The target is an antitoxin VbhA domain-containing protein from Rhizobium sp. NFR07: MTQERRRAVFETILKKTEERGDKFEDDPGFRASVEEWITGTIEISDLWERYRALCRMRQSAKAVIRSKLK

The starting binder is a nanobody, numbered sequentially along its chain rather than by an antibody scheme: QVQLVESGGGLVQAGGSLRLSCAASGRTSSIKMMGWFRQAQGKEREFVATIFVIDDLTYYTNSVKGRFTISRDDATNTVYLQMNSLKPEDTAIYYCAAMSFGIGRSGSSGPPGIYWGQGTQVTVSS

The predicted pose of the binder on its target:
Amino acid sequence: MTQERRRAVFETILKKTEERGDKFEDDPGFRASVEEWITGTIEISDLWERYRALCRMRQSAKAVIRSKLK
Amino acid sequence: QVQLVESGGGLVQAGGSLRLSCAASGRTSSIKMMGWFRQAQGKEREFVATIFVIDDLTYYTNSVKGRFTISRDDATNTVYLQMNSLKPEDTAIYYCAAMSFGIGRSGSSGPPGIYWGQGTQVTVSS
């Protein structure tokens, strides 16, 4: 089934990320979005867009912090 | 750090074909998923297609199904978009993207979670 295949792909990605010594993305909102994709609640395009939004938000937060440092 | 270099854009008549390439270099073993997006003048950048590196699982936006094919060459870390039966509404800047799902090692300044290419123009004349 599609959900089983999506979950298997995610588990393999997680395993390979840990094997490299990398941290898998740990934002709770993004982790919830991965689960929504696995269960078919959202499509892969929504997952891309949500991560794009997270990355943009992180960029904006860095800029604000930099501008407030003396 | 991952760099993406796109090529293959150009001008083509409606009904024609074009093949886009995206060569990845740098820390490419971290890439888990690659995809194509496009942005037409005056519109938001929209999803076109994606492929998972591990399972070759592919997904397409509805408007390109049956006409576009995404594929990947493991040996060269290159992803392709074969575009057939092109229509004027396919006219856009096409962007390659790569996602690692990772935020780097503990205690390091990690790279962005998504890498983007520079974009390549595709123009389909009627």

The site is mostly helical. It includes the target's nonpolar V9, F10, I13, F30, W37, I44, W48 and Y51, its basic R5, R20 and R52, and a loop running from G21 to D26. All complexes here are modeled, so every binding outcome is a prediction rather than a measurement. Each candidate changes the binder and is compared with the working design, the best so far.

What does D56V/G104P do to the starting binder?

Result: Computed binding goes up, and this becomes the working design. In CDR2, V56 brushes target R5, where aspartate had no steady contact. In CDR3, P104 loses glycine's backbone hydrogen bond to target K23, while binder F101 gains packing on target F10. Proline may stiffen the loop usefully, but neither change is tested alone.

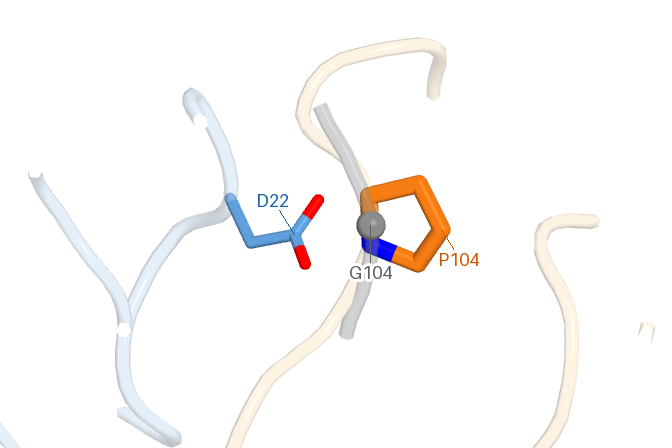
G104P beside target D22, with the old side chain gray, the new one orange and target residues blue. Dashes in these pictures mark polar contacts in a single prediction; some don't hold up in repeat predictions, and the text doesn't count them.

How does R27E/G110P compare?

Result: It scores below the working design. R27 in CDR1 forms a salt bridge with target D22, though it also sits near the like-charged target R20. E27 holds neither, and CDR3 position 110 stays off the target. The lost bridge may outweigh the new CDR3 contacts with target Y51 and D22.

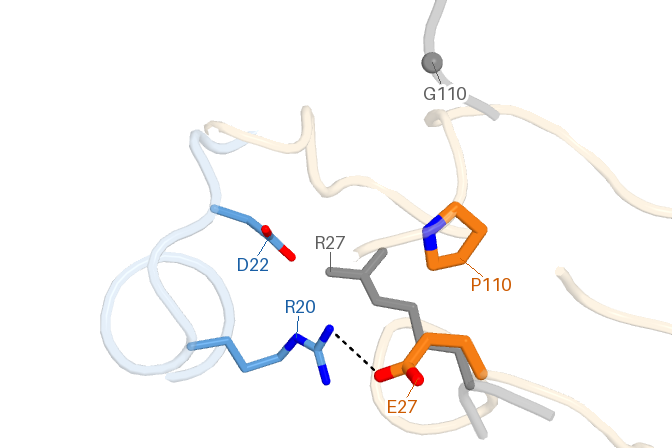
R27E/G110P, with target R20 and D22.

What happens with K32N/S100V/F101L?

Result: Computed binding goes up, and all three changes carry forward. N32 in CDR1 still packs on target I13, without lysine's charge. In CDR3, V100 gains a backbone hydrogen bond to target Y51. L101 trades target F10 and I13 for Y51, keeping F24, F30 and the backbone bond to E25. Closer engagement of Y51 may be the shared benefit.

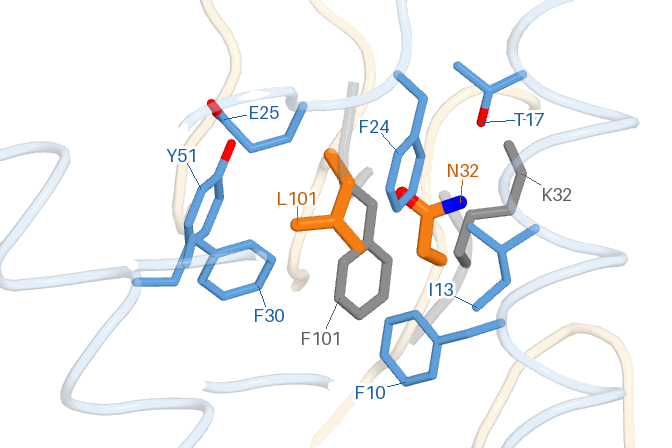
F101L and K32N, with target F10, I13, F24, E25, F30 and Y51.

Where does R105Q/I114W land?

Result: It lands below the working design in computed binding. In CDR3, I114 packs on target W48, Y51 and R52, whereas tryptophan keeps only R52 and reaches C55. Q105 keeps target K23 but loses G21. New contacts with target F10, Q59 and K62 apparently do not replace the packing on two aromatic rings.

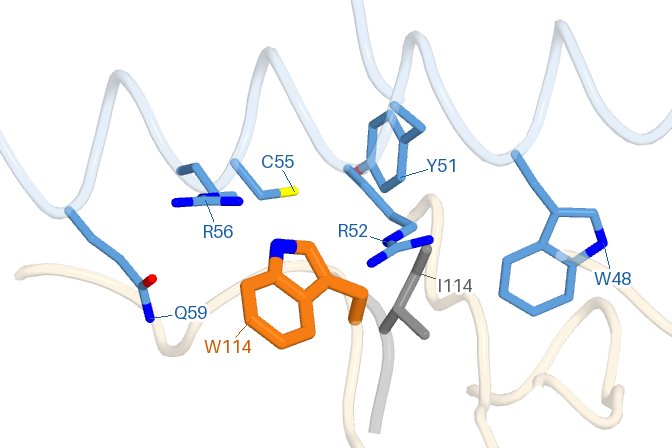
I114W, with target W48, Y51, R52 and C55.

What is the effect of I54V/I103R/P104G?

Result: Computed binding stays about level, so the working design stands. The shorter V54 in CDR2 keeps target T12 and I13 but loses K16. R103 in CDR3 retains the backbone bond to target K23, but gives up packing and brings positive charge near target K23 and R58. G104, like proline, only grazes target D22. These contacts do not explain why the losses cost so little.

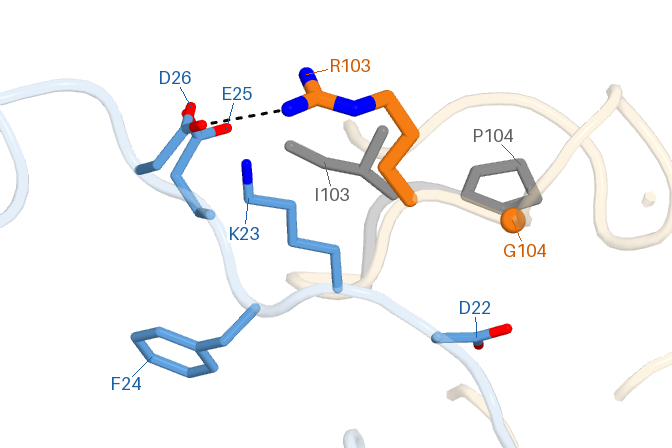
I103R/P104G, with the target loop from D22 to D26.

How does L57Y/P104D fare?

Result: It scores about even with the working design and is not kept. Y57 in CDR2 swaps target R5 for M1 and I44, while D104 sits near the like-charged target D22. Binder Y59 shifts from target W37 to E43 and S45, and binder F52 loses target F10 and I13. Gains and losses may cancel.

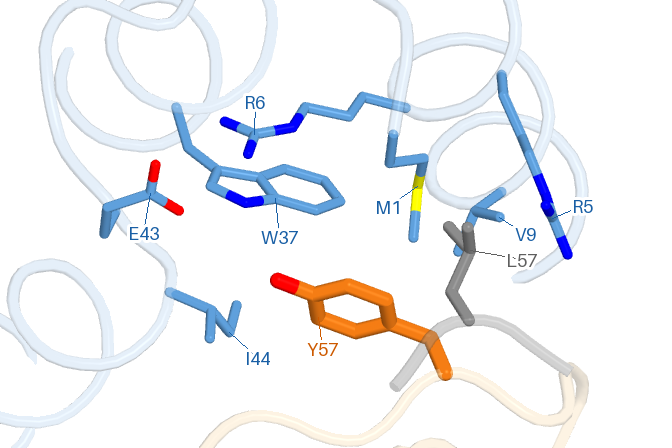
L57Y, with target M1, R5 and I44.

What follows from D55E/G102A?

Result: Computed binding goes up, giving a new working design. E55 in CDR2 keeps aspartate's salt bridge to target R5 and its packing on V9. In CDR3, A102 packs on target D22, which glycine only skims, and binder R105 gains a hydrogen bond to the backbone of target G21. The added methyl may settle CDR3 against this loop, though the pair shares the credit.

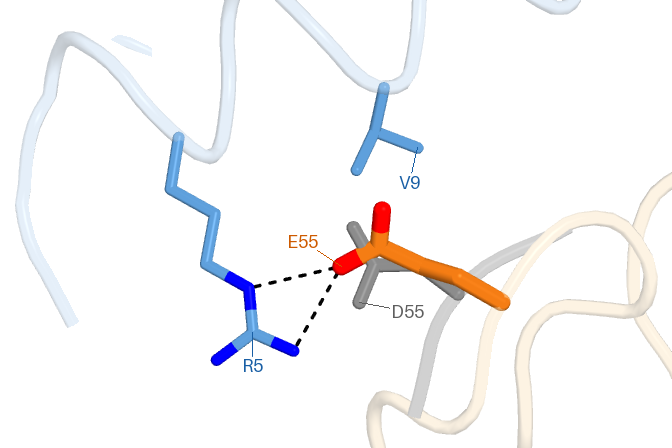
D55E, with target R5 and V9.

What does N32F/L101T/G113F bring?

Result: The candidate scores below the working design. F32 adds target F10 and F24 to its I13 contact, and F113 in CDR3 packs on target C55 and Q59. However, the smaller, polar T101 loses packing on target E25, binder F52 loses target F10, and binder R105 loses its bond to target G21. The new rings may displace useful contacts.

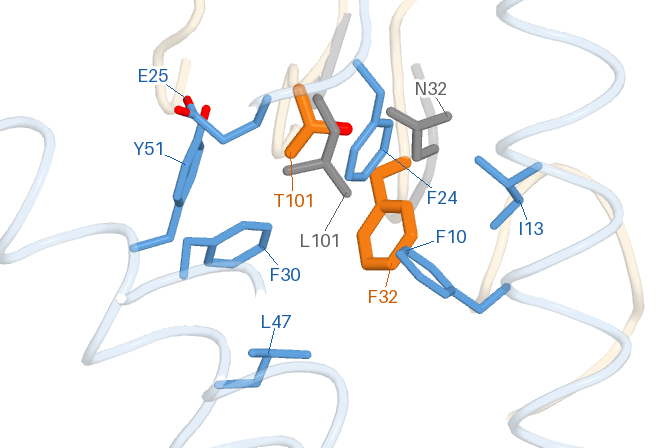
L101T and N32F, with target F10, I13, F24, E25, F30 and Y51.

How does the binder respond to T50D/F52E?

Result: Computed binding goes down sharply. F52 in CDR2 packs on target V9, F10, I13, W37 and I44, and glutamate retains only V9. D50 still hydrogen-bonds to target W48 but no longer packs on it, and binder M33 loses that ring too. Two carboxylates on a nonpolar surface probably shed water with little in return.

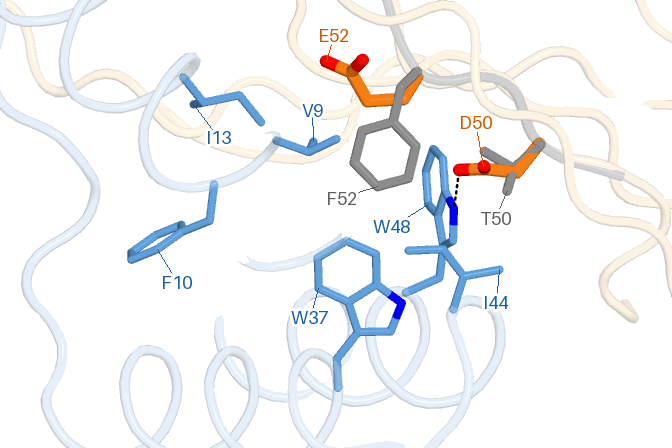
T50D/F52E, with target V9, F10, I13, W37, I44 and W48.

What about P104R/S109I in CDR3?

Result: Computed binding goes down. R104 packs on target D22, which proline merely brushes, but forms no salt bridge. Position 109 has no steady target contact with either side chain. The contacts leave the decline unexplained.

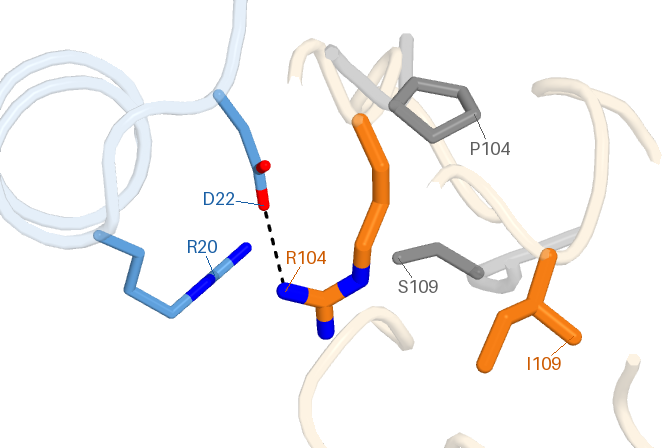
P104R/S109I, with target R20 and D22.

Where does V56I/A97R/L101R stand?

Result: It scores far below the working design, and the complex cannot be modeled with confidence, so its new contacts are unknown. Beforehand, V56 has a backbone bond to target R5, A97 in CDR3 packs on target W48, and L101 lies against target F24, F30 and Y51. Long, charged arginines plausibly fit neither aromatic setting.

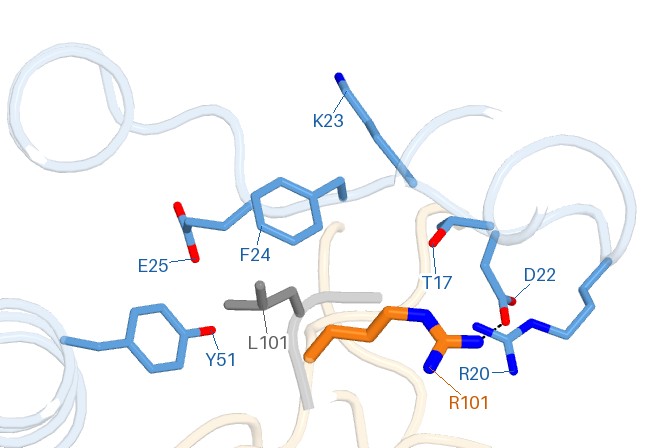
L101R, with target D22, K23, F24, E25 and Y51.

What does L101Y/P112V do?

Result: Computed binding goes a long way down. Y101 keeps target F24, F30, Y51 and the backbone bond to E25, but both it and binder I103 lose packing on E25. Binder F52 loses target F10, and binder R105 its bond to target G21. V112 makes the same faint contacts as proline. A poorly placed hydroxyl or a looser CDR3 could be responsible, though the contact changes look modest for such a fall.

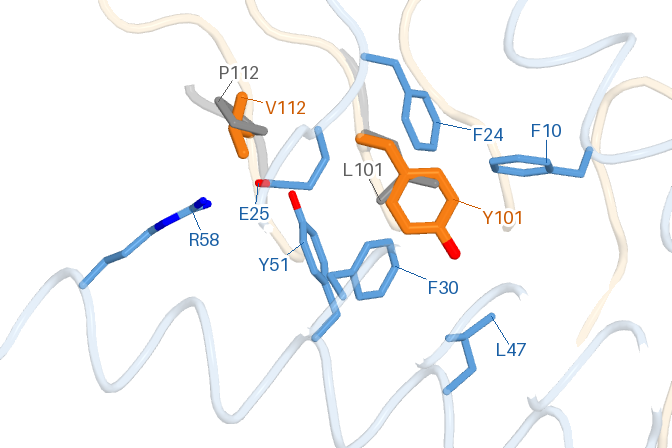
L101Y/P112V, with target F10, F24, E25, F30, Y51 and R58.

How does F52Y/S109P turn out?

Result: This pair scores below the working design. Y52 keeps target V9, W37 and I44 but loses F10 and I13, while P109 stays off the target. Binder N32, F47 and E55 also lose packing. Even an added hydroxyl seems to unsettle this nonpolar patch.

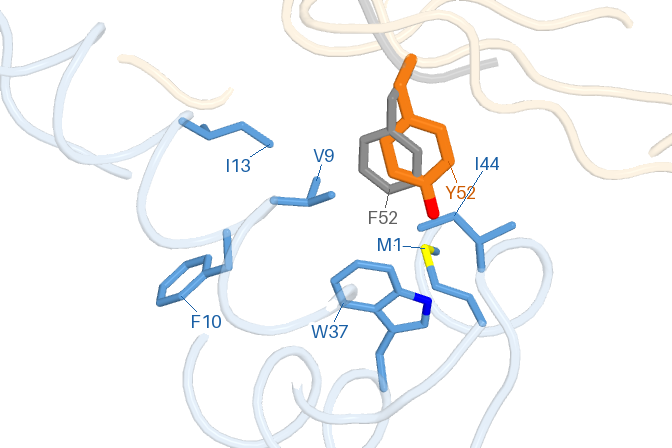
F52Y, with target V9, F10, I13, W37 and I44.

What comes of E55I/V56Y/S109K?

Result: Computed binding is about unchanged, and the working design stays. I55 keeps packing on target V9 but loses the R5 salt bridge. Y56 loses the backbone bond to target R5, and K109 makes no steady contact. These polar links to R5 appear dispensable, at least in this combination.

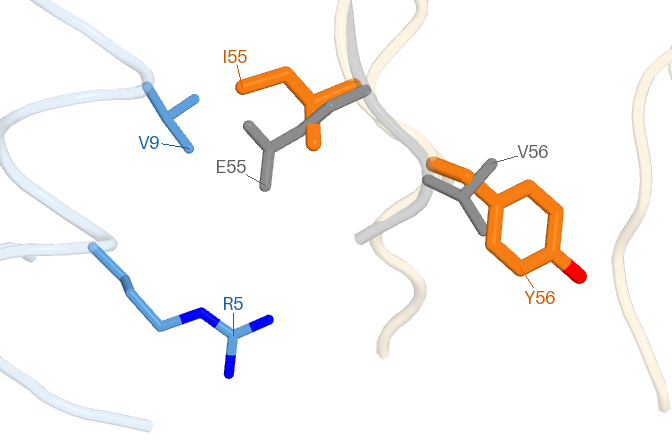
E55I/V56Y, with target R5 and V9.

How does N32Y/I103R score?

Result: It scores below the working design. Y32 keeps target I13 and adds a hydrogen bond to T17. R103 again keeps its backbone bond but trades packing on target K23 and E25 for like charge near K23. Binder A102 loses target D22, and binder F52 loses target F10. Because I103R also appears in a neutral candidate, it cannot simply take the blame.

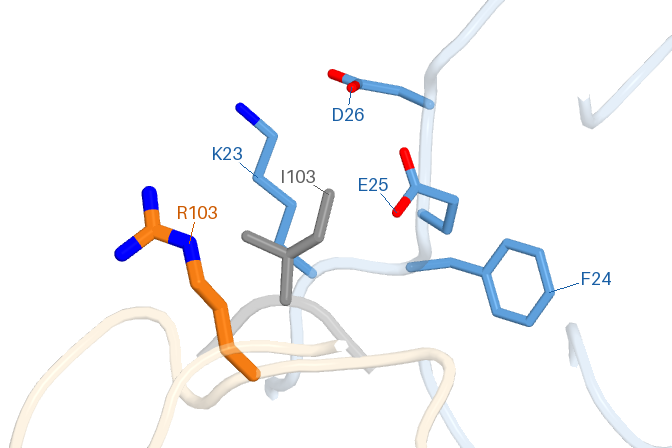
I103R, with target K23, F24, E25 and D26.

What happens with L57W/A97Y/M99L?

Result: Computed binding goes down steeply. W57 leaves target M1 for R6, W37 and I44. Y97 still packs on target W48 and framework W116 joins it, but L99 and binder M33 both lose that ring. Binder N32 also loses target I13. Tyrosine in place of a small alanine may crowd the packing around W48.

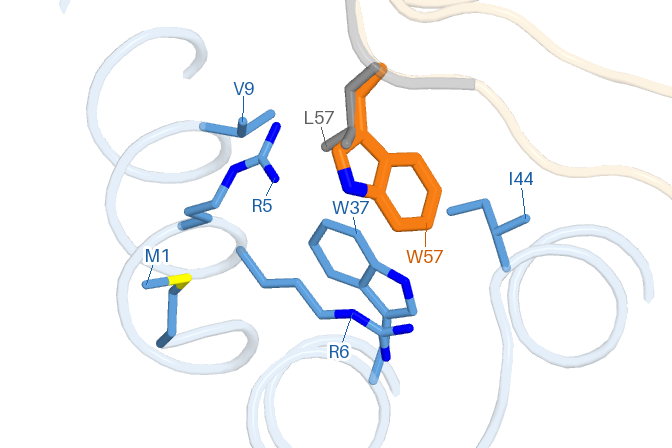
L57W, with target M1, R6, W37 and I44.

The best design overall carries K32N/D55E/D56V/S100V/F101L/G102A/G104P. It scores far above the start in computed binding, with a confidently modeled interface: QVQLVESGGGLVQAGGSLRLSCAASGRTSSINMMGWFRQAQGKEREFVATIFVIEVLTYYTNSVKGRFTISRDDATNTVYLQMNSLKPEDTAIYYCAAMVLAIPRSGSSGPPGIYWGQGTQVTVSS

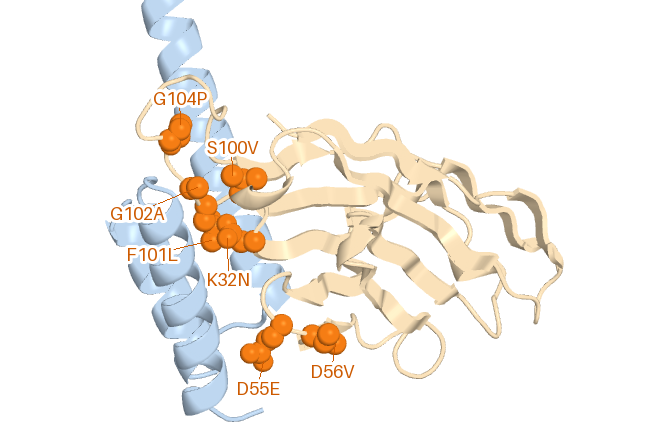
The final complex, with the target pale blue, the binder pale orange and side chains that differ from the start as orange spheres.

The predictions favor a close-fitting, largely nonpolar binding face. Binder position 52 suits phenylalanine, covering target V9, F10, I13, W37 and I44. Target W48 is enclosed by binder M33, F37, F47, T50, a small A97, M99 and I114. Binder position 101 does best with leucine against target F24, F30 and Y51, with V100 alongside.

At the target's loop, the favored designs keep backbone bonds from binder 101 and 103 to target E25 and K23, flanked by a small A102 and by R105. Binder position 32 suits a compact, neutral asparagine, while positions 55 to 57 are more forgiving. Since the changes come in groups, these preferences remain inferences. The predictions argue most strongly against charge at binder 50, 52, 97 and 101, and against bulky replacements at 97 or 101, and they also disfavor larger rings at 32 and 114.